# Reading the interface of a minibinder against a MazG domain

The starting design is an 89-residue minibinder that lays its second and third helices against a largely helical site on a MazG nucleotide pyrophosphohydrolase domain protein.

Target sequence: MEFKKTQKEVIRNAKSYGNKYKVKIDDEFAMLKLYEEVGELAQAYLVYKKKSRPEKYMSKEEVKKGIAKELADVVGVAMVLADALDIDLEEAIDKKWISKEWIKDR

Starting design: GAAFARLRRLFADLKRPSKSEEQFRARMMAFARQHGRVVAEHVASQLSGEGAGDEELEREFEQSQKLMKEAMKIYEKRMKAYAEERARQ

Structure prediction before any mutation:
Amino acid sequence: MEFKKTQKEVIRNAKSYGNKYKVKIDDEFAMLKLYEEVGELAQAYLVYKKKSRPEKYMSKEEVKKGIAKELADVVGVAMVLADALDIDLEEAIDKKWISKEWIKDR
Amino acid sequence: GAAFARLRRLFADLKRPSKSEEQFRARMMAFARQHGRVVAEHVASQLSGEGAGDEELEREFEQSQKLMKEAMKIYEKRMKAYAEERARQ
């Protein structure tokens, strides 16, 4: 699935949530959600590193799924934030991470 | 620890009625910033091994995540109320 097509579907789902619960899905909302989701990712990561106790013991597969879910939340919220700010996220990623400009800026 | 104690105080402030939408947003931003600090310090402590196995630190981290989720619910509810108020004017 193409990056922009995936992002469009993420944004559609986020707006559907907002319409259902009467929440404006704007840049402030997305920025605040990002704080929440980074915390969730940190928790899942520490379980993977065996530095945090879950309420239940988790299999290796469950731990990996937990990280995958929180990564998806972080990326999805970042996509929503970029859309709310009218930023072409695919282009920004290409320029910053894929082109040789990232290497030069180090 | 001290960072978590400050987070709890900011959460209590967040729950109080605000004089204005602007004051509420400032309180929410202060809370969110402090939450980020709690997360960063906890991860650093656990990875260094200095806080490994400390159940109190682990409970504080779990509580910080709970408070952030609660803060998001408060934010959603109050921003909806502020939007409805603006629509009546």
């Amino acid at each position: 699935m193409e990056f922009k097509k995936t992002q469009k579907e993420v944004i559609r789902n986020a707006k559907s949530y907002g319409n259902k619960y009467k929440v404006k899905i704007d840049d402030e909302f997305a920025m605040l959600k990002l704080y929440e989701e980074v915390g969730e990712l940190a928790q899942a990561y520490l379980v993977y590193k065996k530095k945090s106790r879950p309420e239940k013991y988790m299999s290796k597969e469950e731990v990996k799924k937990g990280i995958a879910k929180e990564l998806a939340d972080v990326v999805g919220v970042a996509m929503v934030l970029a859309d709310a700010l009218d930023i072409d996220l695919e282009e920004a990623i290409d320029k910053k991470w894929i082109s040789k400009e990232w290497i030069k800026d180090r | 620890g001290a960072a978590f104690a400050r987070l709890r105080r900011l959460f209590a402030d967040l729950k109080r009625p605000s004089k204005s939408e602007e004051q509420f947003r400032a309180r929410m931003m202060a809370f969110a910033r402090q939450h980020g600090r709690v997360v960063a310090e906890h991860v650093a402590s656990q990875l260094s091994g200095e806080g490994a196995g400390d159940e109190e630190l682990e409970r504080e981290f779990e509580q910080s995540q709970k408070l952030m989720k609660e803060a998001m619910k408060i934010y959603e509810k109050r921003m909806k109320a502020y939007a409805e108020e603006r629509a009546r004017q």

Binder M28, M29, M72 and Y75 gather around target L32, while binder R25 and K69 form salt bridges with target E28 and E40, respectively. Further along, binder V39 and Q65 lie over target G39, and binder F61 rests against target Q43.

Every structure here is computed, as is every verdict on whether binding rises, falls or holds. Each trial mutates the template, the best design so far, and is compared with it. Mutated positions always belong to the binder.

## Trial 1

Q: Helix 2 receives A to F at position 32, R to L at position 33 and V to Y at position 43. A32 rests on target Y35, R33 grazes it, and V43 grazes target A42 and L46. Evaluate the effect on predicted affinity.

A: Predicted affinity decreases sharply, and the template stays. The variant cannot be placed reliably on the target, so its contacts are unknown. Two large rings replacing small side chains may crowd the interface, but no single mutation can be blamed.

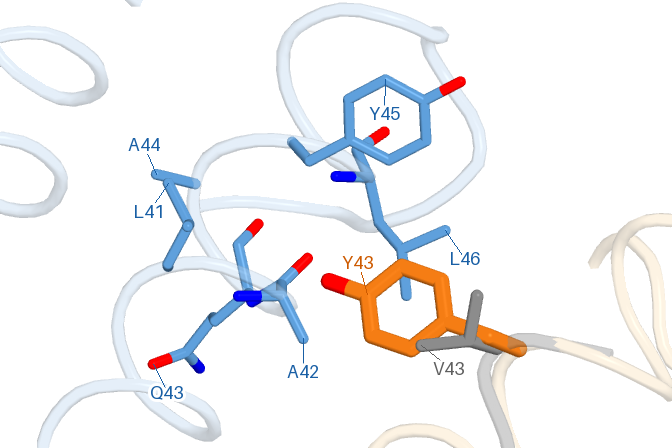
V to Y at position 43, overlaid on the template's pose near target A42 and L46, with the old side chain gray, the new one orange and target residues blue. These views use one predicted model apiece and draw its polar contacts as dashes; the text counts only contacts that most of the models share.

## Trial 2

Q: The mutations are M to Y at position 29, F to T at position 61 and Q to L at position 65. M29 contacts target L32, F61 contacts target Q43, and Q65 covers target G39 and hydrogen-bonds to target E40. Describe the predicted binding consequence.

A: Decline. Binder Y29 only brushes target M31 and T61 loses contact, although L65 meets target G39, E40 and Q43. Giving up two hydrophobic contacts is a plausible cause, and the template is unchanged.

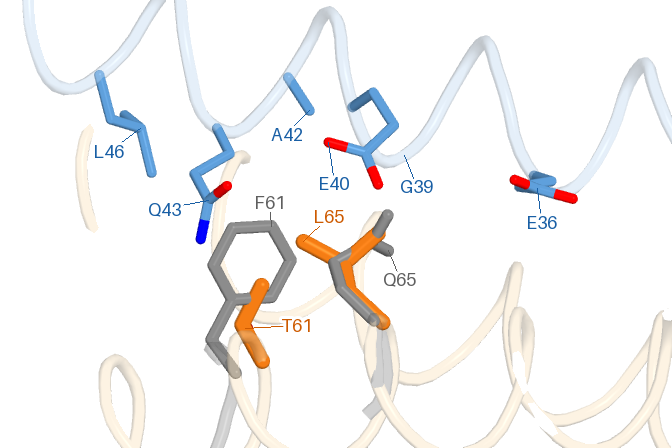
Q to L at position 65 and F to T at position 61, with target G39, E40 and Q43.

## Trial 3

Q: Binder E62 skims target Q43, while binder Y75 hydrogen-bonds to target E28 and leans on target L32. Could E to W at position 62 and Y to H at position 75 cost the binder some of its grip?

A: Yes, the predicted grip loosens, so neither is kept. Binder W62 reaches target Q43, and H75 sits against target F29 and L32 without the hydrogen bond. The smaller, more polar histidine may suit this hydrophobic patch less well, though the tryptophan could also be responsible.

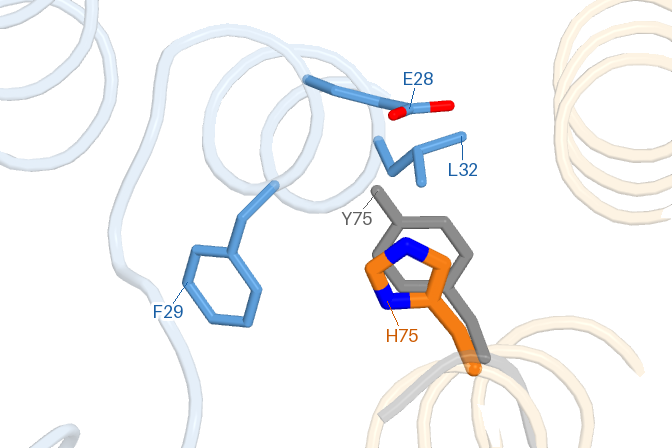
Y to H at position 75, with target E28, F29 and L32.

## Trial 4

Q: Helix 3 takes Y to W at position 75 and K to Q at position 80. Y75 contacts target E28 and L32, and K80 lies against target K22. Estimate whether this improves, impairs or maintains binding.

A: It likely maintains predicted binding, and the template stays. Binder W75 touches both partners but makes no hydrogen bond, and Q80 only grazes target K22. This suggests that a large aromatic surface at 75 matters more than the bond.

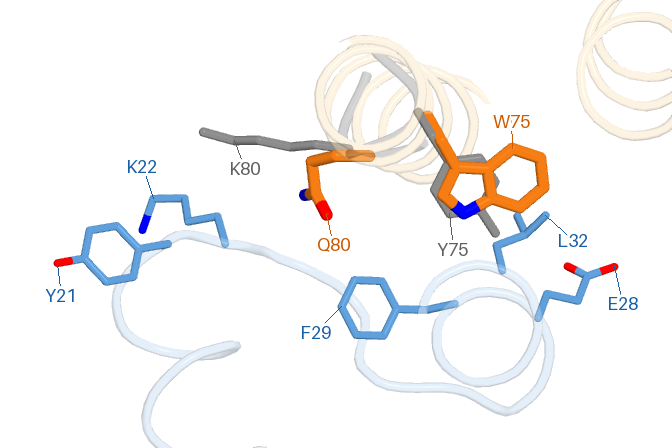
Y to W at position 75 and K to Q at position 80, with target K22, E28 and L32.

## Trial 5

Q: Binder R27 has no lasting target contact, L47 touches target Y45 and K49, and Q65 touches target G39 and E40. Would R to K at position 27, L to A at position 47 and Q to N at position 65 be a gain or a loss?

A: Neither one, by prediction, so none is adopted. Binder K27 and A47 make no stable contact, while N65 hydrogen-bonds to target Q43 and the backbone of target G39. Either the leucine contributes little or the new bonds offset its loss.

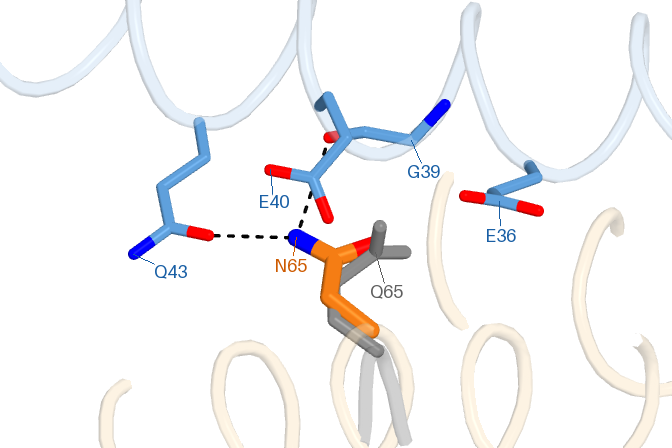
Q to N at position 65, with target G39, E40 and Q43.

## Trial 6

Q: Binder Q65 meets target G39 and E40, and binder A87 is off the interface. Categorise Q to M at position 65 with A to K at position 87: affinity-enhancing, affinity-reducing or affinity-neutral.

A: Affinity-neutral in the model, leaving the template as it is. Binder M65 lies against the same two residues, and K87 stays clear of the target. Nonpolar contact apparently can stand in for the hydrogen bond to target E40.

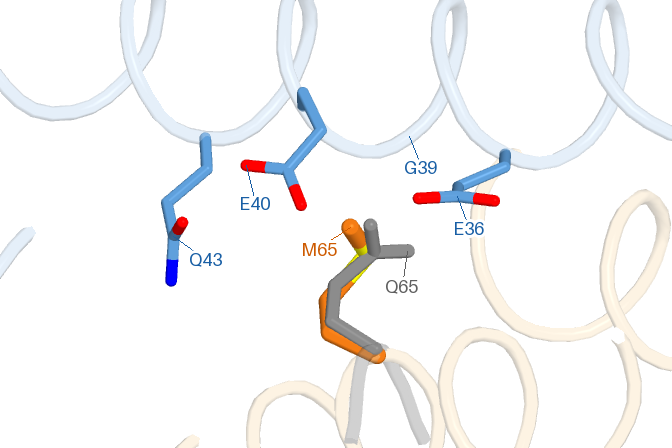
Q to M at position 65, with target G39 and E40.

## Trial 7

Q: The variant has L to A at position 47, E to D at position 55 and K to S at position 69. L47 touches target Y45 and K49, E55 has no regular partner, and K69 contacts target E36 and pairs with target E40. Evaluate the effect on affinity.

A: There is no discernible effect on predicted affinity, and the template stands. Binder A47 loses contact, D55 brushes target R53, and S69 just reaches target E36. The leucine and the salt bridge both look dispensable here.

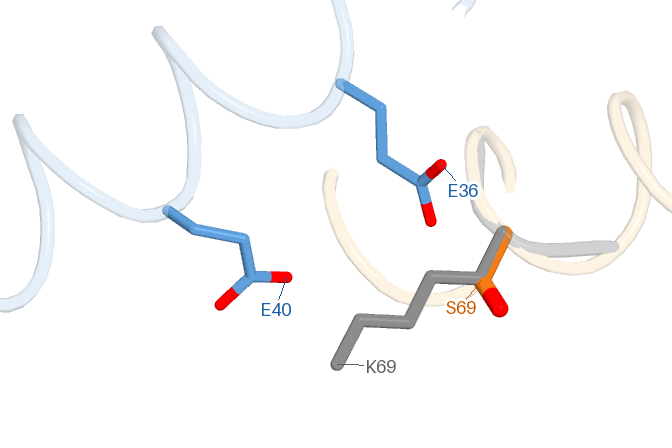
K to S at position 69, with target E36 and E40.

## Trial 8

Q: Binder H35 lightly touches target Y35 and G39, and binder Q65 contacts target G39 and E40. What is the predicted consequence of H to Y at position 35 with Q to L at position 65?

A: Improvement. Both mutations enter the template. Binder Y35 settles against target Y35, and L65 covers target G39 and Q43. Binder E62 also gains a salt bridge to target R53, though binder R59 brings a like charge close to that arginine.

Glycine has no side chain, so target G39 probably leaves a flat spot that nonpolar groups can cover. The same leucine appears in the decline of trial 2, so its benefit, if any, depends on the other residues present.

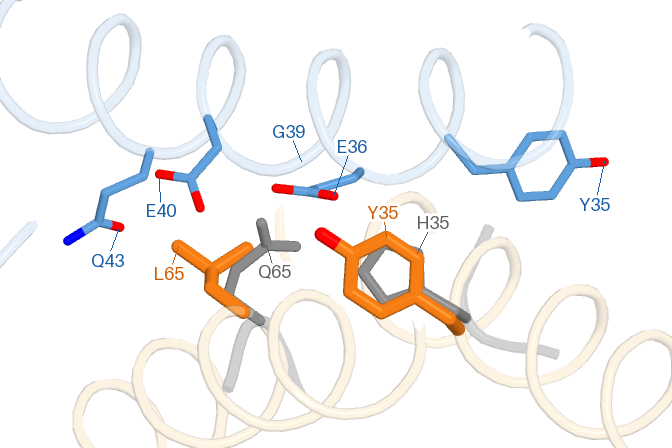
Q to L at position 65 and H to Y at position 35, with target Y35, G39 and Q43.

## Trial 9

Q: Binder A32 now skims target L32 and Y35, binder G36 skims target Y35, and binder K80 lies against target K22. Could A to G at position 32, G to L at position 36 and K to A at position 80 weaken the binder's hold?

A: No, the predicted hold tightens, and all three join the template. Binder L36 presses against target Y35 while G32 only grazes it, and binder Y35 extends over target G39. Binder A80 still contacts target K22, and binder R59 no longer crowds target R53.

Shifting bulk one helical turn, from 32 to 36, may fit the target's tyrosine better. Removing a positive charge beside target K22 could also help.

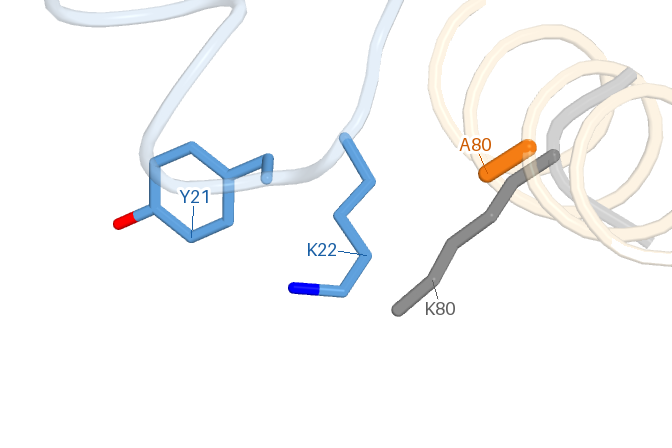
K to A at position 80, with target Y21 and K22.

## Trial 10

Q: Binder G32 and R33 each make only glancing contact with target Y35. Estimate whether G to A at position 32 with R to Y at position 33 improves, impairs or maintains binding.

A: It likely impairs predicted binding, so the template stays. Binder A32 meets target Y35, and Y33 has no stable contact. Binder Y35 leaves target Y35 and G39, hydrogen-bonding instead to the backbone of target E36. Even a methyl group at 32 may disturb this arrangement, though the change at 33 could contribute.

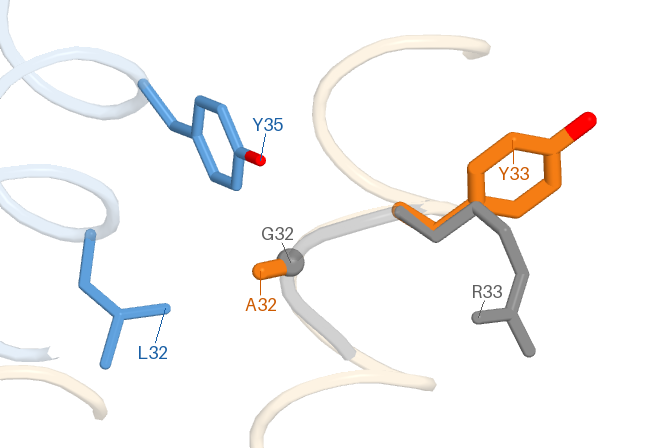
G to A at position 32 and R to Y at position 33, with target L32 and Y35.

## Trial 11

Q: Binder G32 grazes target Y35, binder Y35 covers target Y35 and G39, and binder E55 brushes target R53. Would G to L at position 32, Y to E at position 35 and E to D at position 55 be a gain or a loss?

A: A large predicted loss, and none is carried forward. Binder L32 contacts target Y35, but E35 and D55 engage nothing, and binder V39 leaves target G39. A glutamate is probably a poor substitute for the ring so near target E36 and E40, and bulk at 32 may add to the trouble.

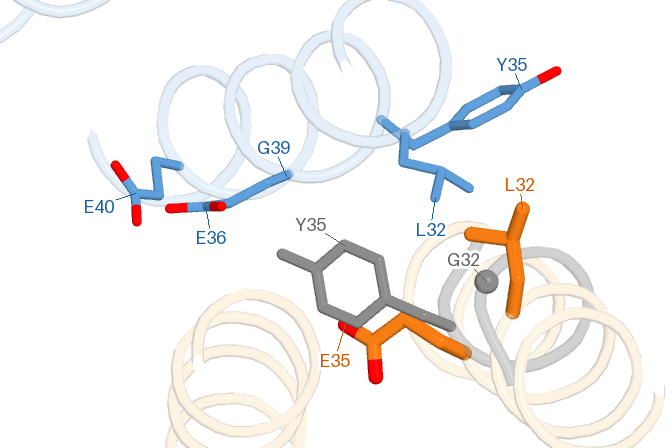
Y to E at position 35 and G to L at position 32, with target Y35, E36, G39 and E40.

## Trial 12

Q: Binder E62 skims target Q43, and binder L65 covers target G39 and Q43. Categorise E to Q at position 62 with L to H at position 65: affinity-enhancing, affinity-reducing or affinity-neutral.

A: Affinity-reducing, by prediction, so the template stays. Both new residues hydrogen-bond to target Q43, and H65 keeps the leucine's partners. The contacts alone do not explain the drop. One possibility is that the new bonds fail to repay the cost of taking polar groups out of water.

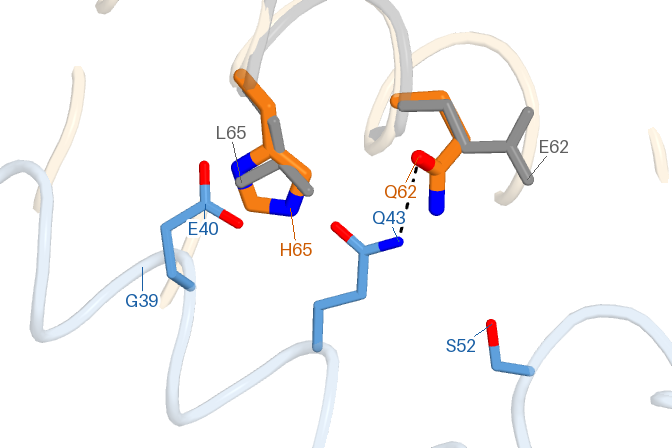
L to H at position 65 and E to Q at position 62, with target G39 and Q43.

## Trial 13

Q: The mutations are Y to R at position 35, L to I at position 47 and M to L at position 72. Y35 covers target Y35 and G39, L47 touches target Y45 and L46, and M72 lies among target F29, L32 and K33. Evaluate the effect on affinity.

A: Predicted affinity decreases steeply, and the template holds. Binder R35 merely brushes target E36, G39 and E40, and I47 loses contact. Binder L72 meets target L32 and E36 but misses target F29, which binder E76 also leaves. Losing aromatic contacts at two sites probably matters most.

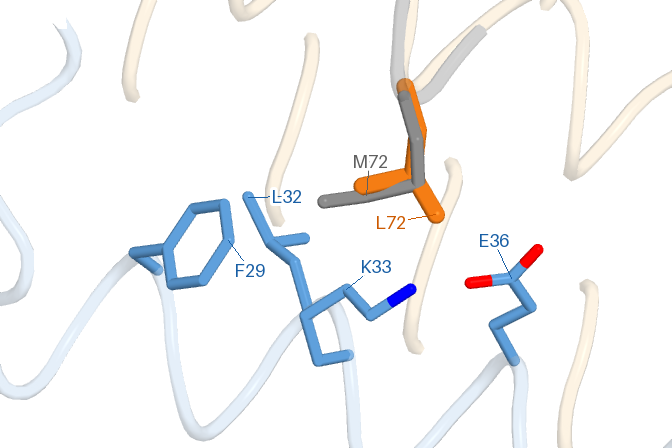
M to L at position 72, with target F29, L32, K33 and E36.

## Trial 14

Q: Binder E58 rests on target S52, and binder M72 on target F29, L32 and K33. Give a verdict on the predicted consequence of E to Y at position 58 with M to E at position 72.

A: Decline. Neither is kept. Binder Y58 contacts target S52 and R53. Binder E72 hydrogen-bonds to the backbone of target K33, but abandons target F29 and L32 and sits close to the like-charged target E36. Trading hydrophobic contact for repulsion is the likelier cause.

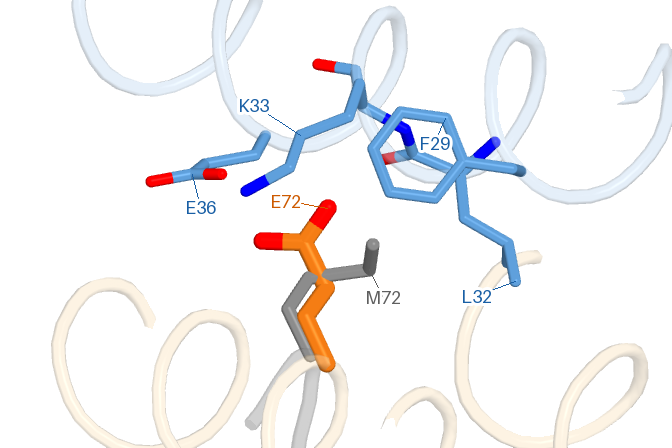
M to E at position 72, with target F29, L32, K33 and E36.

## Trial 15

Q: Binder R8 and R27 have no lasting target contact, and binder H42 grazes target L46. Could R to K at position 8, R to K at position 27 and H to Y at position 42 cost any grip?

A: No, the predicted grip stays about as before, and so does the template. Both lysines preserve charge away from the target. Binder Y42 makes fuller contact with target L46, which seems to add little at this edge of the site.

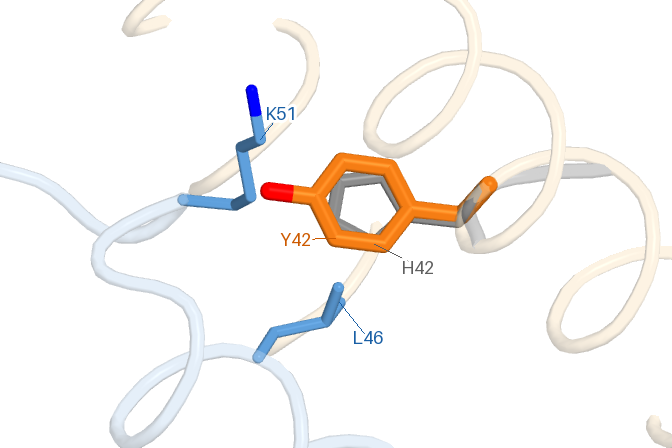
H to Y at position 42, with target L46 and K51.

## Trial 16

Q: Binder Y35 covers target Y35 and G39, L65 covers target G39 and Q43, and K69 forms salt bridges with target E36 and E40. Estimate how Y to M at position 35, L to S at position 65 and K to L at position 69 affect binding.

A: They likely impair it, by a wide predicted margin, and the template stays. Binder M35 and S65 lose contact, while L69 touches target E36 without any charge pairing. Since removing this lysine is tolerated in trial 7, on an earlier template, uncovering target G39 from both helices is the stronger suspect.

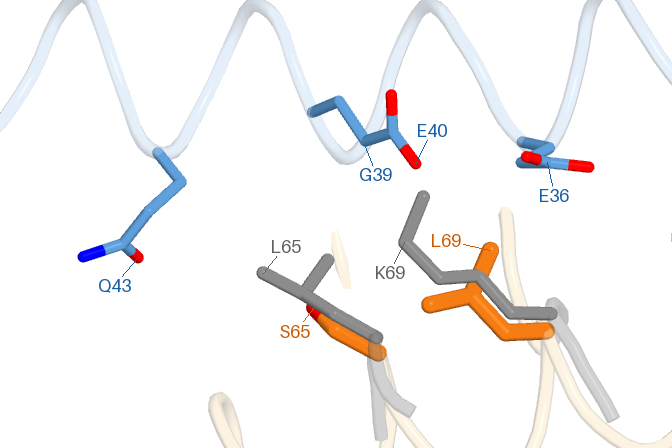
K to L at position 69 and L to S at position 65, with target E36, G39, E40 and Q43.

## What this target wants from a binder

The best design comes from trial 9 and carries G32, Y35, L36, L65 and A80. It is predicted to bind far better than the starting design, with a confidently modelled interface.

Final design: GAAFARLRRLFADLKRPSKSEEQFRARMMAFGRQYLRVVAEHVASQLSGEGAGDEELEREFEQSLKLMKEAMKIYEKRMAAYAEERARQ

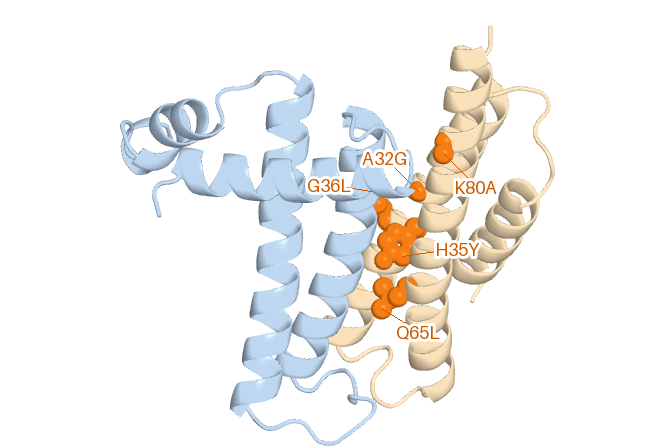
The whole final complex, with the target pale blue, the binder pale orange and the side chains that differ from the start as orange spheres.

The predictions favor close, largely nonpolar cover of target Y35 and G39, although mutations always come in groups and individual credit is inferred. On the binder, that means tyrosine at 35, leucine at 36 and 65, valine at 39 and glycine at 32, with F61 alongside on target Q43.

Around target F29 and L32, they favor keeping binder M28, M29 and M72, with a large aromatic residue at 75. Binder R25 and K69 complement the target's glutamates, and binder E76 hydrogen-bonds to target Y17, but K69 looks replaceable. Binder positions 42, 47 and 80 appear tolerant.

The predictions argue against bulk at binder position 32, losing the tyrosine at 35, and acidic side chains near target E36 and E40. Extra hydrogen bonds gained at the expense of hydrophobic contact bring no predicted benefit.